Researcher: The surface this binder covers is a patch of strands, loops and a short stretch of helix on a BrnT family toxin, where aromatic side chains lie among acidic ones. The binder is a helical minibinder of 66 residues.

Target sequence: MIKFEWDSAKAAANIKKHGVSFEEAQTVFYDEFAIQFFDDDHSSDEERFLLLGMSTGARLLLVAHCEREAGHIIRIISARKATKRESTFYGK

Starting binder sequence: QKQEERMERMLRNQEILRYLIKKIRENPTEEMKEKAEKYLKELEKEEDMGAKVQIMMERLKRLLEQ

In silico complex, binder last:
């Protein structure tokens, strides 16, 4: 069973900065066509991933997250709309 | 190098699971169900496959229970 978690203050800041709630970002994980890959630029003590996919709000998002307990716990760090360039990787 | 191999495995498993989910949804033959179940069994032995793979595995398991 997959569980989602996040820092509530970061979630609030993400809405102010990007207009994306972490609740919406969570829905991207259930997009069958979403693509997960490493975020090499931000991986330190905890590996950081990027997920590119469509939300239930019909927006293509890039979701940054960490994973714990071998991927059974997903910690959402940030989420924003995909750029035009990033959108070209989706649906390929 | 080790990271590249892990990324390749993650992407490959995402692609395979996407294919199996599509096939079971479209035409769930017994042969395809057996292949999907066998693949899921082997994949469960692997570690660090990423949350996306875990979610897709759960989706496929639910489809096989229908």
């Amino acid at each position: 069973m997959i569980k989602f978690e996040w820092d509530s203050a970061k979630a609030a800041a993400n809405i102010k900065k990007h207009g994306v709630s972490f609740e919406e970002a969570q829905t991207v994980f259930y997009d069958e066509f979403a693509i997960q890959f490493f975020d090499d630029d931000h991986s330190s003590d905890e590996e950081r991933f990027l997920l590119l996919g469509m939300s239930t709000g019909a927006r293509l998002l890039l979701v940054a997250h960490c994973e714990r307990e071998a991927g059974h716990i997903i910690r959402i760090i940030s989420a924003r709309k995909a750029t035009k360039r990033e959108s070209t990787f989706y649906g390929k | 190098q080790k990271q590249e191999e892990r990324m390749e495995r993650m992407l490959r498993n995402q692609e395979i699971l996407r294919y199996l989910i599509k096939k079971i949804r479209e035409n769930p033959t017994e042969e395809m169900k057996e292949k999907a179940e066998k693949y899921l069994k082997e994949l469960e032995k692997e570690e660090d496959m990423g949350a996306k793979v875990q979610i897709m595995m759960e989706r496929l398991k639910r489809l096989l229970e229908q």

How do they meet?

Modeller: The structures and binding effects here are all computed predictions, and none is an experimental result. Binder helix 1 runs across target F38, Q36 and F33 to E32. Helix 3 covers target I2, F29, Y30 and the area around E67.

Researcher: What happens with K to D at position 52 and R to Y at position 59, both in helix 3?

Modeller: That design is a far poorer predicted binder than the start. Binder K52 donates hydrogen bonds to the backbone of target F29 and D31, and binder R59 forms a salt bridge with target E32. The mutant has no reliable placement, so its contacts are unknown. Losing positive charges and adding a negative one beside an acidic loop is a plausible cause, though the mutations are not separated.

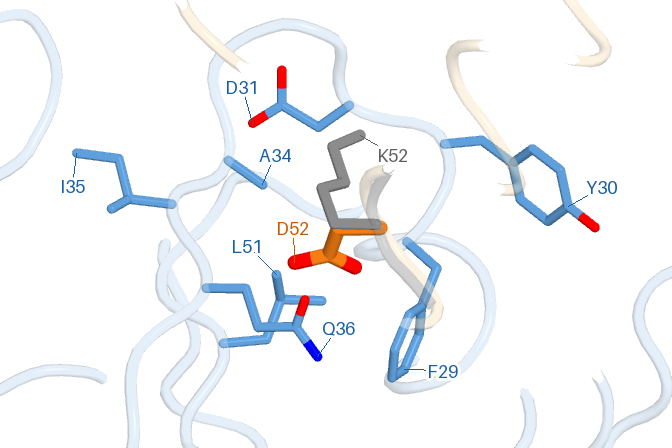
K to D at position 52, laid onto the earlier pose, with the old side chain gray, the new one orange and target residues including F29, D31 and Q36 blue. Each close-up shows one of several predicted models, with close polar atoms joined by dashes; only those that persist from model to model count as bonds in the text.

Researcher: And Q to Y at position 3 with Q to M at position 14, in helix 1?

Modeller: The pair is less likely to bind, by the model. In the starting binder, Q3 rests on target F38 and Q14 hydrogen-bonds to the backbone of target Q36. No dependable pose emerges for the mutant. Methionine cannot replace that hydrogen bond, but the tyrosine could also be responsible.

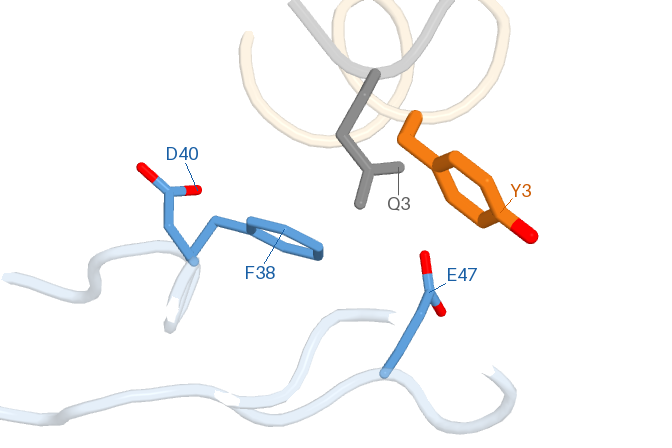
Q to Y at position 3, with target F38, D40 and E47.

Researcher: What about R to M at position 6, in helix 1, with A to G at position 51, in helix 3?

Modeller: This is a poorer predicted binder, with an uncertain pose. Binder R6 lies against target F38 and pairs with E47. Binder A51 touches target E67 and I74, and its backbone hydrogen-bonds to E67. A charge and a methyl group go together, so this design alone cannot say which matters.

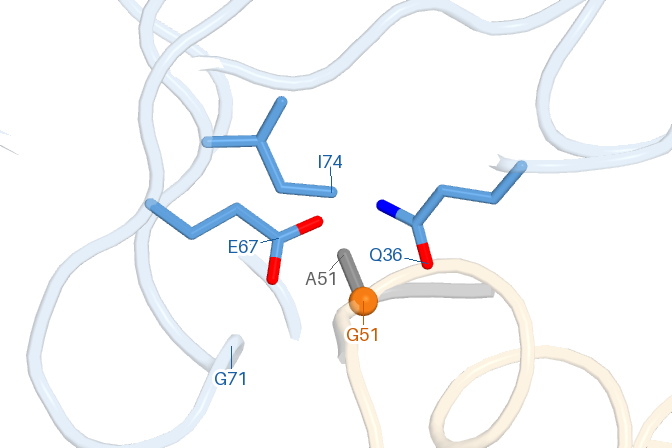
A to G at position 51, with target Q36, E67, G71 and I74.

Researcher: How does Q to N at position 54, in helix 3, fare?

Modeller: By the model, it is about as likely to bind as the start, which remains the running best. Binder Q54 sits against target I2 and G71, whereas the shorter asparagine hydrogen-bonds to the backbone of target A70. Elsewhere, binder R18 gains a hydrogen bond to the target A34 backbone, and binder A51 meets target G71. The gains and losses seem to balance.

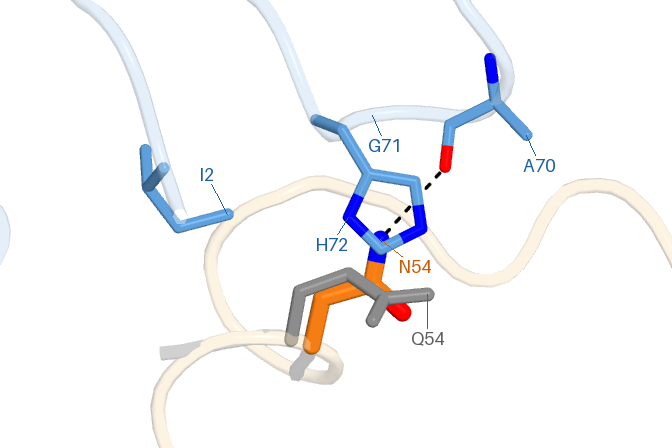
Q to N at position 54, with target I2, A70, G71 and H72.

Researcher: And A to P at position 51?

Modeller: Proline gives a poorer predicted binder that cannot be placed with confidence. Its ring adds bulk and removes the backbone amide hydrogen, so it may disrupt the backbone hydrogen bond that binder A51 makes to target E67.

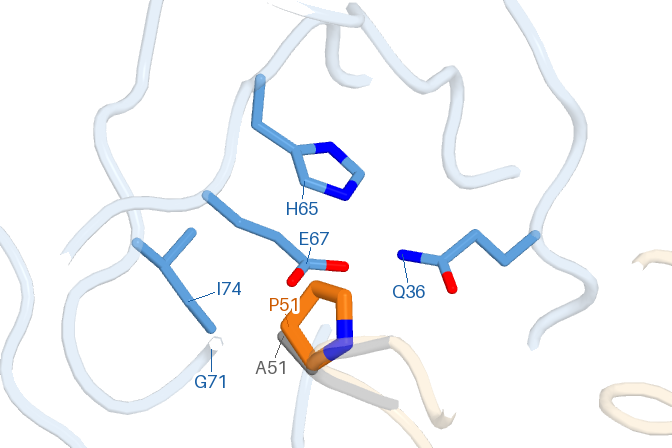
A to P at position 51, with target H65, E67 and I74.

Researcher: What comes of Q to F at position 14 with Q to S at position 54?

Modeller: The model rates it less likely to bind and leaves its pose unresolved. Phenylalanine cannot supply glutamine's hydrogen bond to the target Q36 backbone, and serine may be too short to reach target I2. Either could account for the decline.

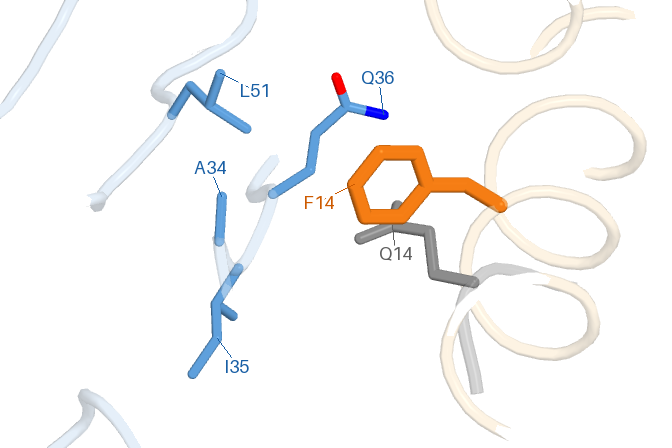
Q to F at position 14, with target A34, I35, Q36 and L51.

Researcher: What does R to M at position 6 do alone?

Modeller: It makes a poorer predicted binder, again without a trustworthy pose. Methionine could still lie against target F38 but cannot form the salt bridge to E47, which suggests the charge matters. This mutation could also explain the earlier result when it accompanies glycine at position 51.

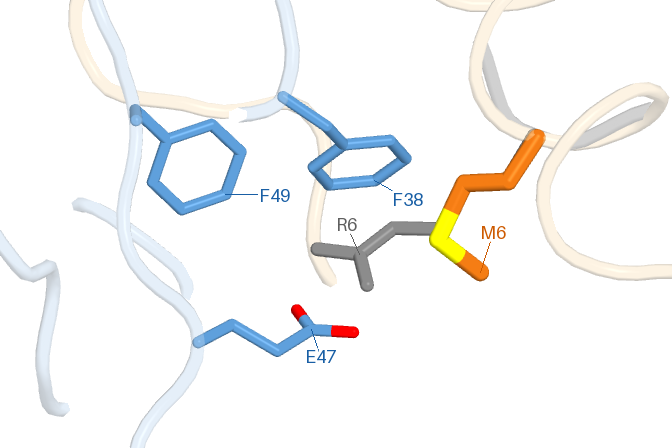
R to M at position 6, laid onto the earlier pose, with target F38, E47 and F49.

Researcher: And Q to H at position 14 with R to L at position 25, both in helix 1?

Modeller: That design is less likely to bind, by the model, and its contacts are uncertain. Leucine cannot keep the salt bridge from binder R25 to target E32. Histidine can form hydrogen bonds, but perhaps not with the geometry that the target Q36 backbone requires. Their effects cannot be told apart.

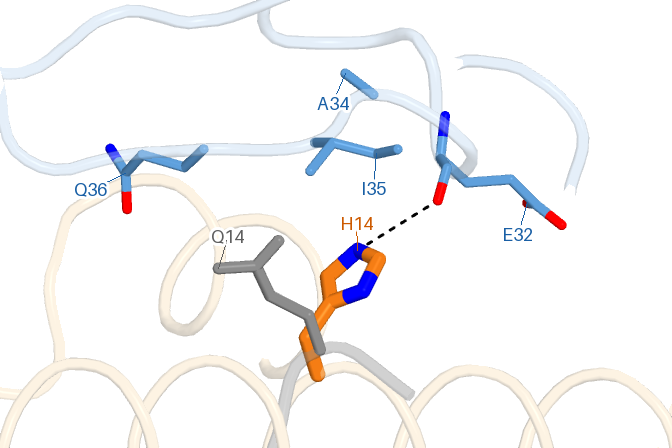
Q to H at position 14, with target E32, A34, I35 and Q36.

Researcher: What about R to N at position 18, in the same helix?

Modeller: The result is a poorer predicted binder. Binder R18 lies on target F33 and hydrogen-bonds to the E32 backbone. There is no firm pose to inspect, but asparagine probably lacks the length to cover the ring while reaching the backbone.

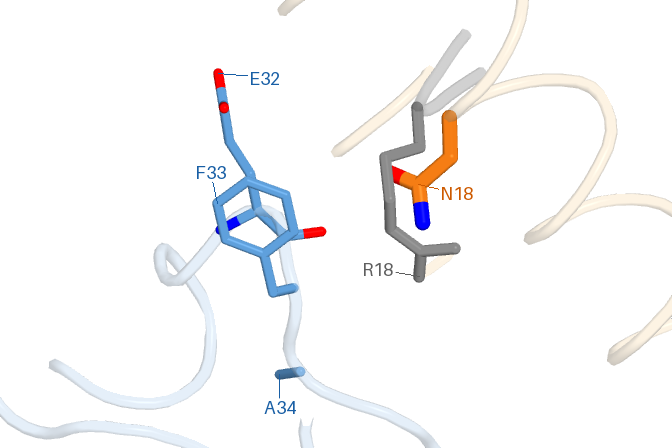
R to N at position 18, with target E32, F33 and A34.

Researcher: How about R to K at position 25 with A to I at position 51?

Modeller: By the model, this is less likely to bind, and it finds no settled placement. Lysine keeps the charge facing target E32 but has less reach. Isoleucine puts a branched side chain where alanine sits close to target E67 and I74. Crowding is plausible, although neither mutation is isolated.

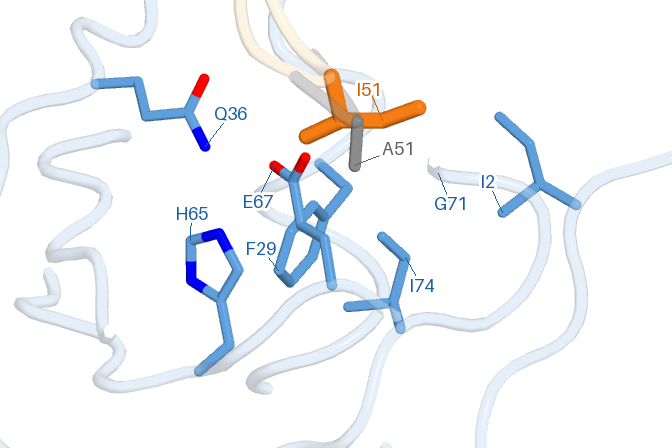
A to I at position 51, with target Q36, E67, G71 and I74.

Researcher: And Q to R at position 3 with R to K at position 59?

Modeller: This is a better predicted binder and becomes the running best. Binder R3 keeps the contact with target F38 and extends to E47. Binder K59 retains the salt bridge to target E32 and adds a hydrogen bond to the Y30 backbone. Binder R18 and A51 pick up target A34 and G71 respectively, while binder M10 loses target F38. Extra positive charge near acidic residues may help, but the credit belongs to the pair.

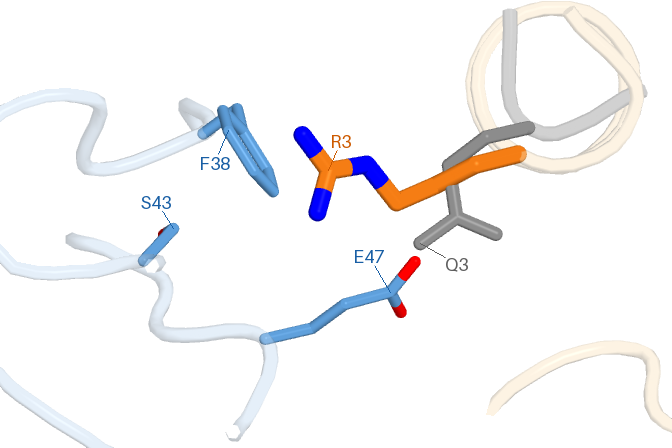
Q to R at position 3, with the old binder laid onto the new pose beside target F38, S43 and E47.

Researcher: From there, what about G to S at position 50, in the loop before helix 3, with A to G at position 51?

Modeller: The design is more likely to bind, by the model, and both mutations carry forward. Binder G50 only grazes target E67, whereas serine hydrogen-bonds to target Q36. Binder G51 gives up alanine's packing against target E67, G71 and I74 but keeps the backbone bond to E67. That packing appears dispensable, at least alongside the serine.

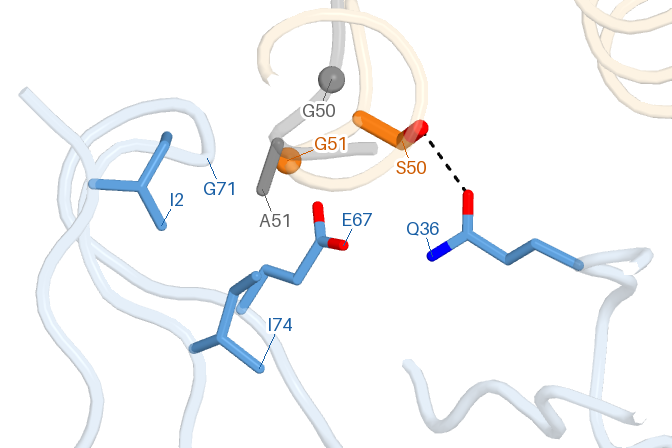
G to S at position 50 and A to G at position 51, with target Q36, E67, G71 and I74.

Researcher: What happens with M to S at position 10, in helix 1, and Q to F at position 54?

Modeller: It is a far poorer predicted binder than the running best, with no reliable pose. Binder M10 nestles against target Q36 and F49, and serine would cover much less. In the running best, binder Q54 touches target I2 and hydrogen-bonds to H72 and the A70 backbone. A phenyl ring cannot make those bonds, so both changes may contribute.

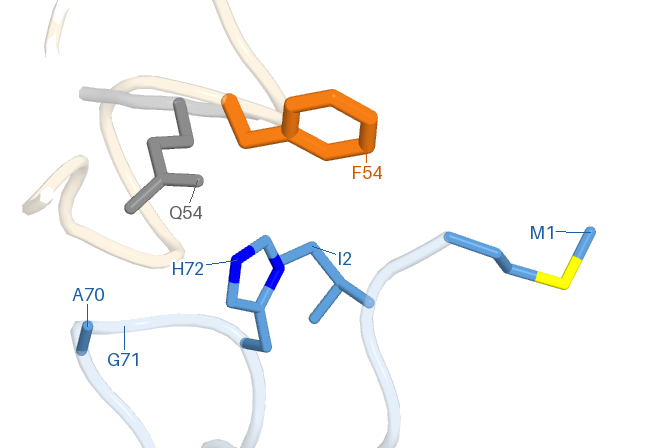
Q to F at position 54, with target I2, A70, G71 and H72.

Researcher: And G to Y at position 51?

Modeller: Tyrosine makes it far less likely to bind, by the model. Glycine contacts target E67 through its backbone, and the mutant cannot be placed reliably. I infer that a large ring has no room where the helix approaches so closely, which also fits the proline and isoleucine designs.

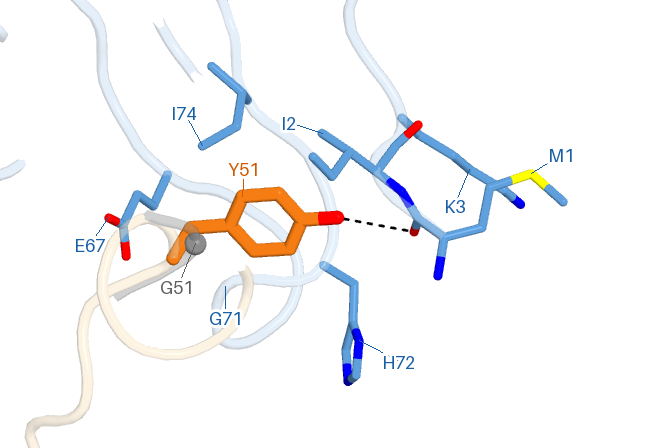
G to Y at position 51, with target I2, E67, G71 and I74.

Researcher: What about M to E at position 49 with S to N at position 50, both in the loop?

Modeller: Together they give a far poorer predicted binder. Binder N50 still hydrogen-bonds to target Q36. Like methionine, binder E49 only brushes target A70 and G71, but it also nears E67, where like charges may repel. Binder R6 loses target F38, and binder Q14 trades its packing and backbone bond at target Q36 for a side-chain bond. Binder K59 gains a bond to the target Y30 backbone. These shifts do not clearly explain so large a drop.

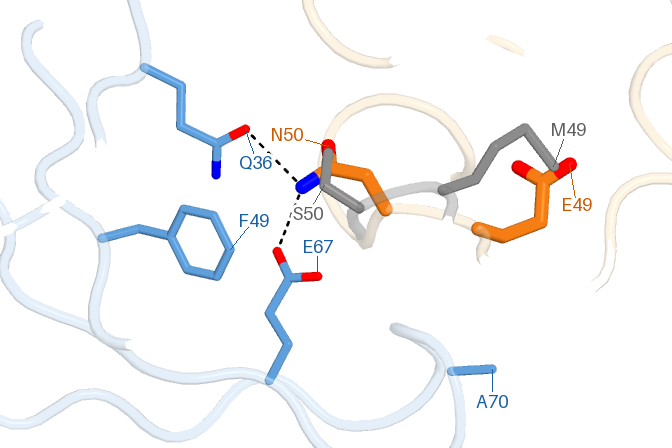
M to E at position 49 and S to N at position 50, with target Q36, F49, E67 and A70.

Researcher: And M to L at position 49?

Modeller: Leucine yields a better predicted binder, the new running best. Methionine skims target A70 and G71, and leucine skims only A70, so the contacts do not explain the gain.

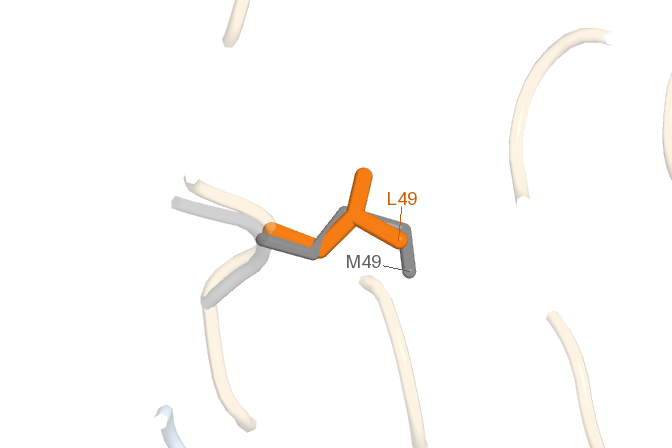
M to L at position 49, with no target residue close enough to be drawn.

Researcher: How does R to M at position 6 fare with K to V at position 52?

Modeller: By the model, it is far less likely to bind. Binder M6 stays on target F38 without the E47 salt bridge. Binder V52 touches target F29 and L51 but loses lysine's bonds to the F29 and D31 backbone. Binder Q14 and M56 gain contacts around target E32, while binder M7 and M10 lose their hold on target F37. Nonpolar contact seems a poor substitute for these charged groups, though valine's own share is unknown.

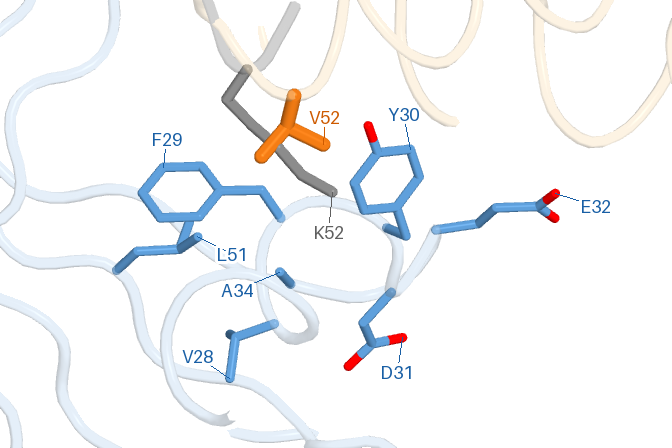
K to V at position 52, with target F29, D31, E32 and L51.

Researcher: And D to Y at position 48, in the loop, with Q to N at position 54?

Modeller: That is a poorer predicted binder. Binder D48 has no persistent target contact, while tyrosine hydrogen-bonds to target E67 and leans on A70. Binder N54 keeps target I2 but loses the bond to the A70 backbone. Asparagine alone is about neutral in the starting design, which casts some suspicion on tyrosine, but the surrounding sequence now differs.

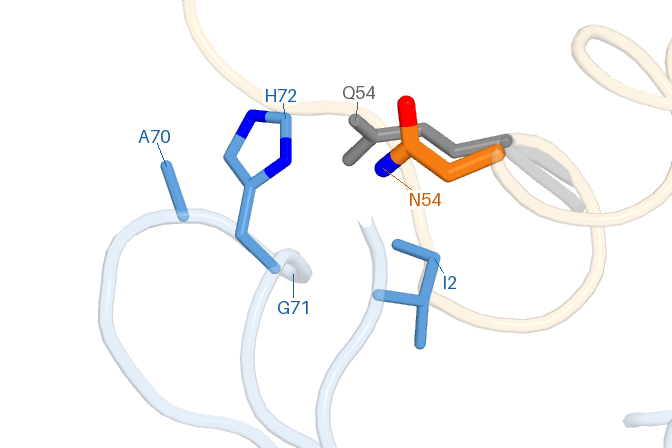
Q to N at position 54, with target I2, A70, G71 and H72.

Researcher: Which design is best overall?

Modeller: The one carrying R3, L49, S50, G51 and K59. It is a far better predicted binder than the start, with a confidently modelled interface. In it, binder R3 forms a salt bridge with target D40, while K59 is not among the steady contacts.

Final binder sequence: QKREERMERMLRNQEILRYLIKKIRENPTEEMKEKAEKYLKELEKEEDLSGKVQIMMEKLKRLLEQ

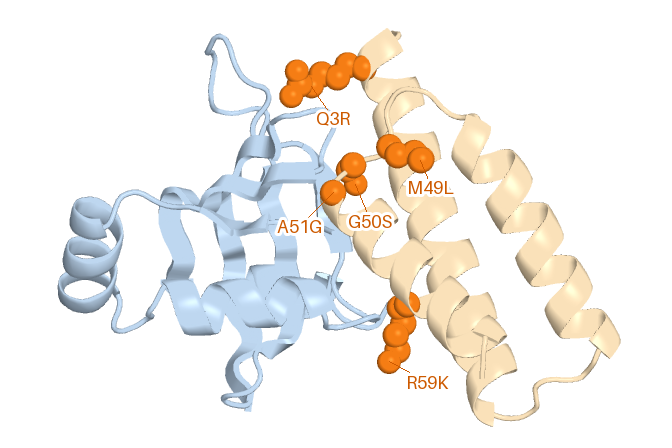
The whole final complex, with the target pale blue, the binder pale orange and side chains that differ from the start as orange spheres.

Researcher: So what does this target want from a binder?

Modeller: Along helix 1, the predictions favor long, positive side chains: arginines at binder positions 3, 6, 18 and 25, which reach target D40, E47 and E32 and cover F38 and F33. Between them, binder M7 and M10 cover the aromatic patch of target F37, F38 and F49, and binder Q14 bonds to the target Q36 backbone.

In the loop and helix 3, they favor leucine at 49, serine at 50 paired with glycine at 51, and lysine at 52 to bond with the target backbone. Binder Q54 supplies an amide near target A70, and binder I55 covers target I2, F29 and Y30. Support for M7 and I55 comes from contacts alone, and several other positions change only in pairs.

The predictions argue against removing arginine at 6 or 18 and against proline or bulk at 51. Less certainly, they disfavor losing lysine at 52, replacing glutamine at 14, or putting an acid at 49.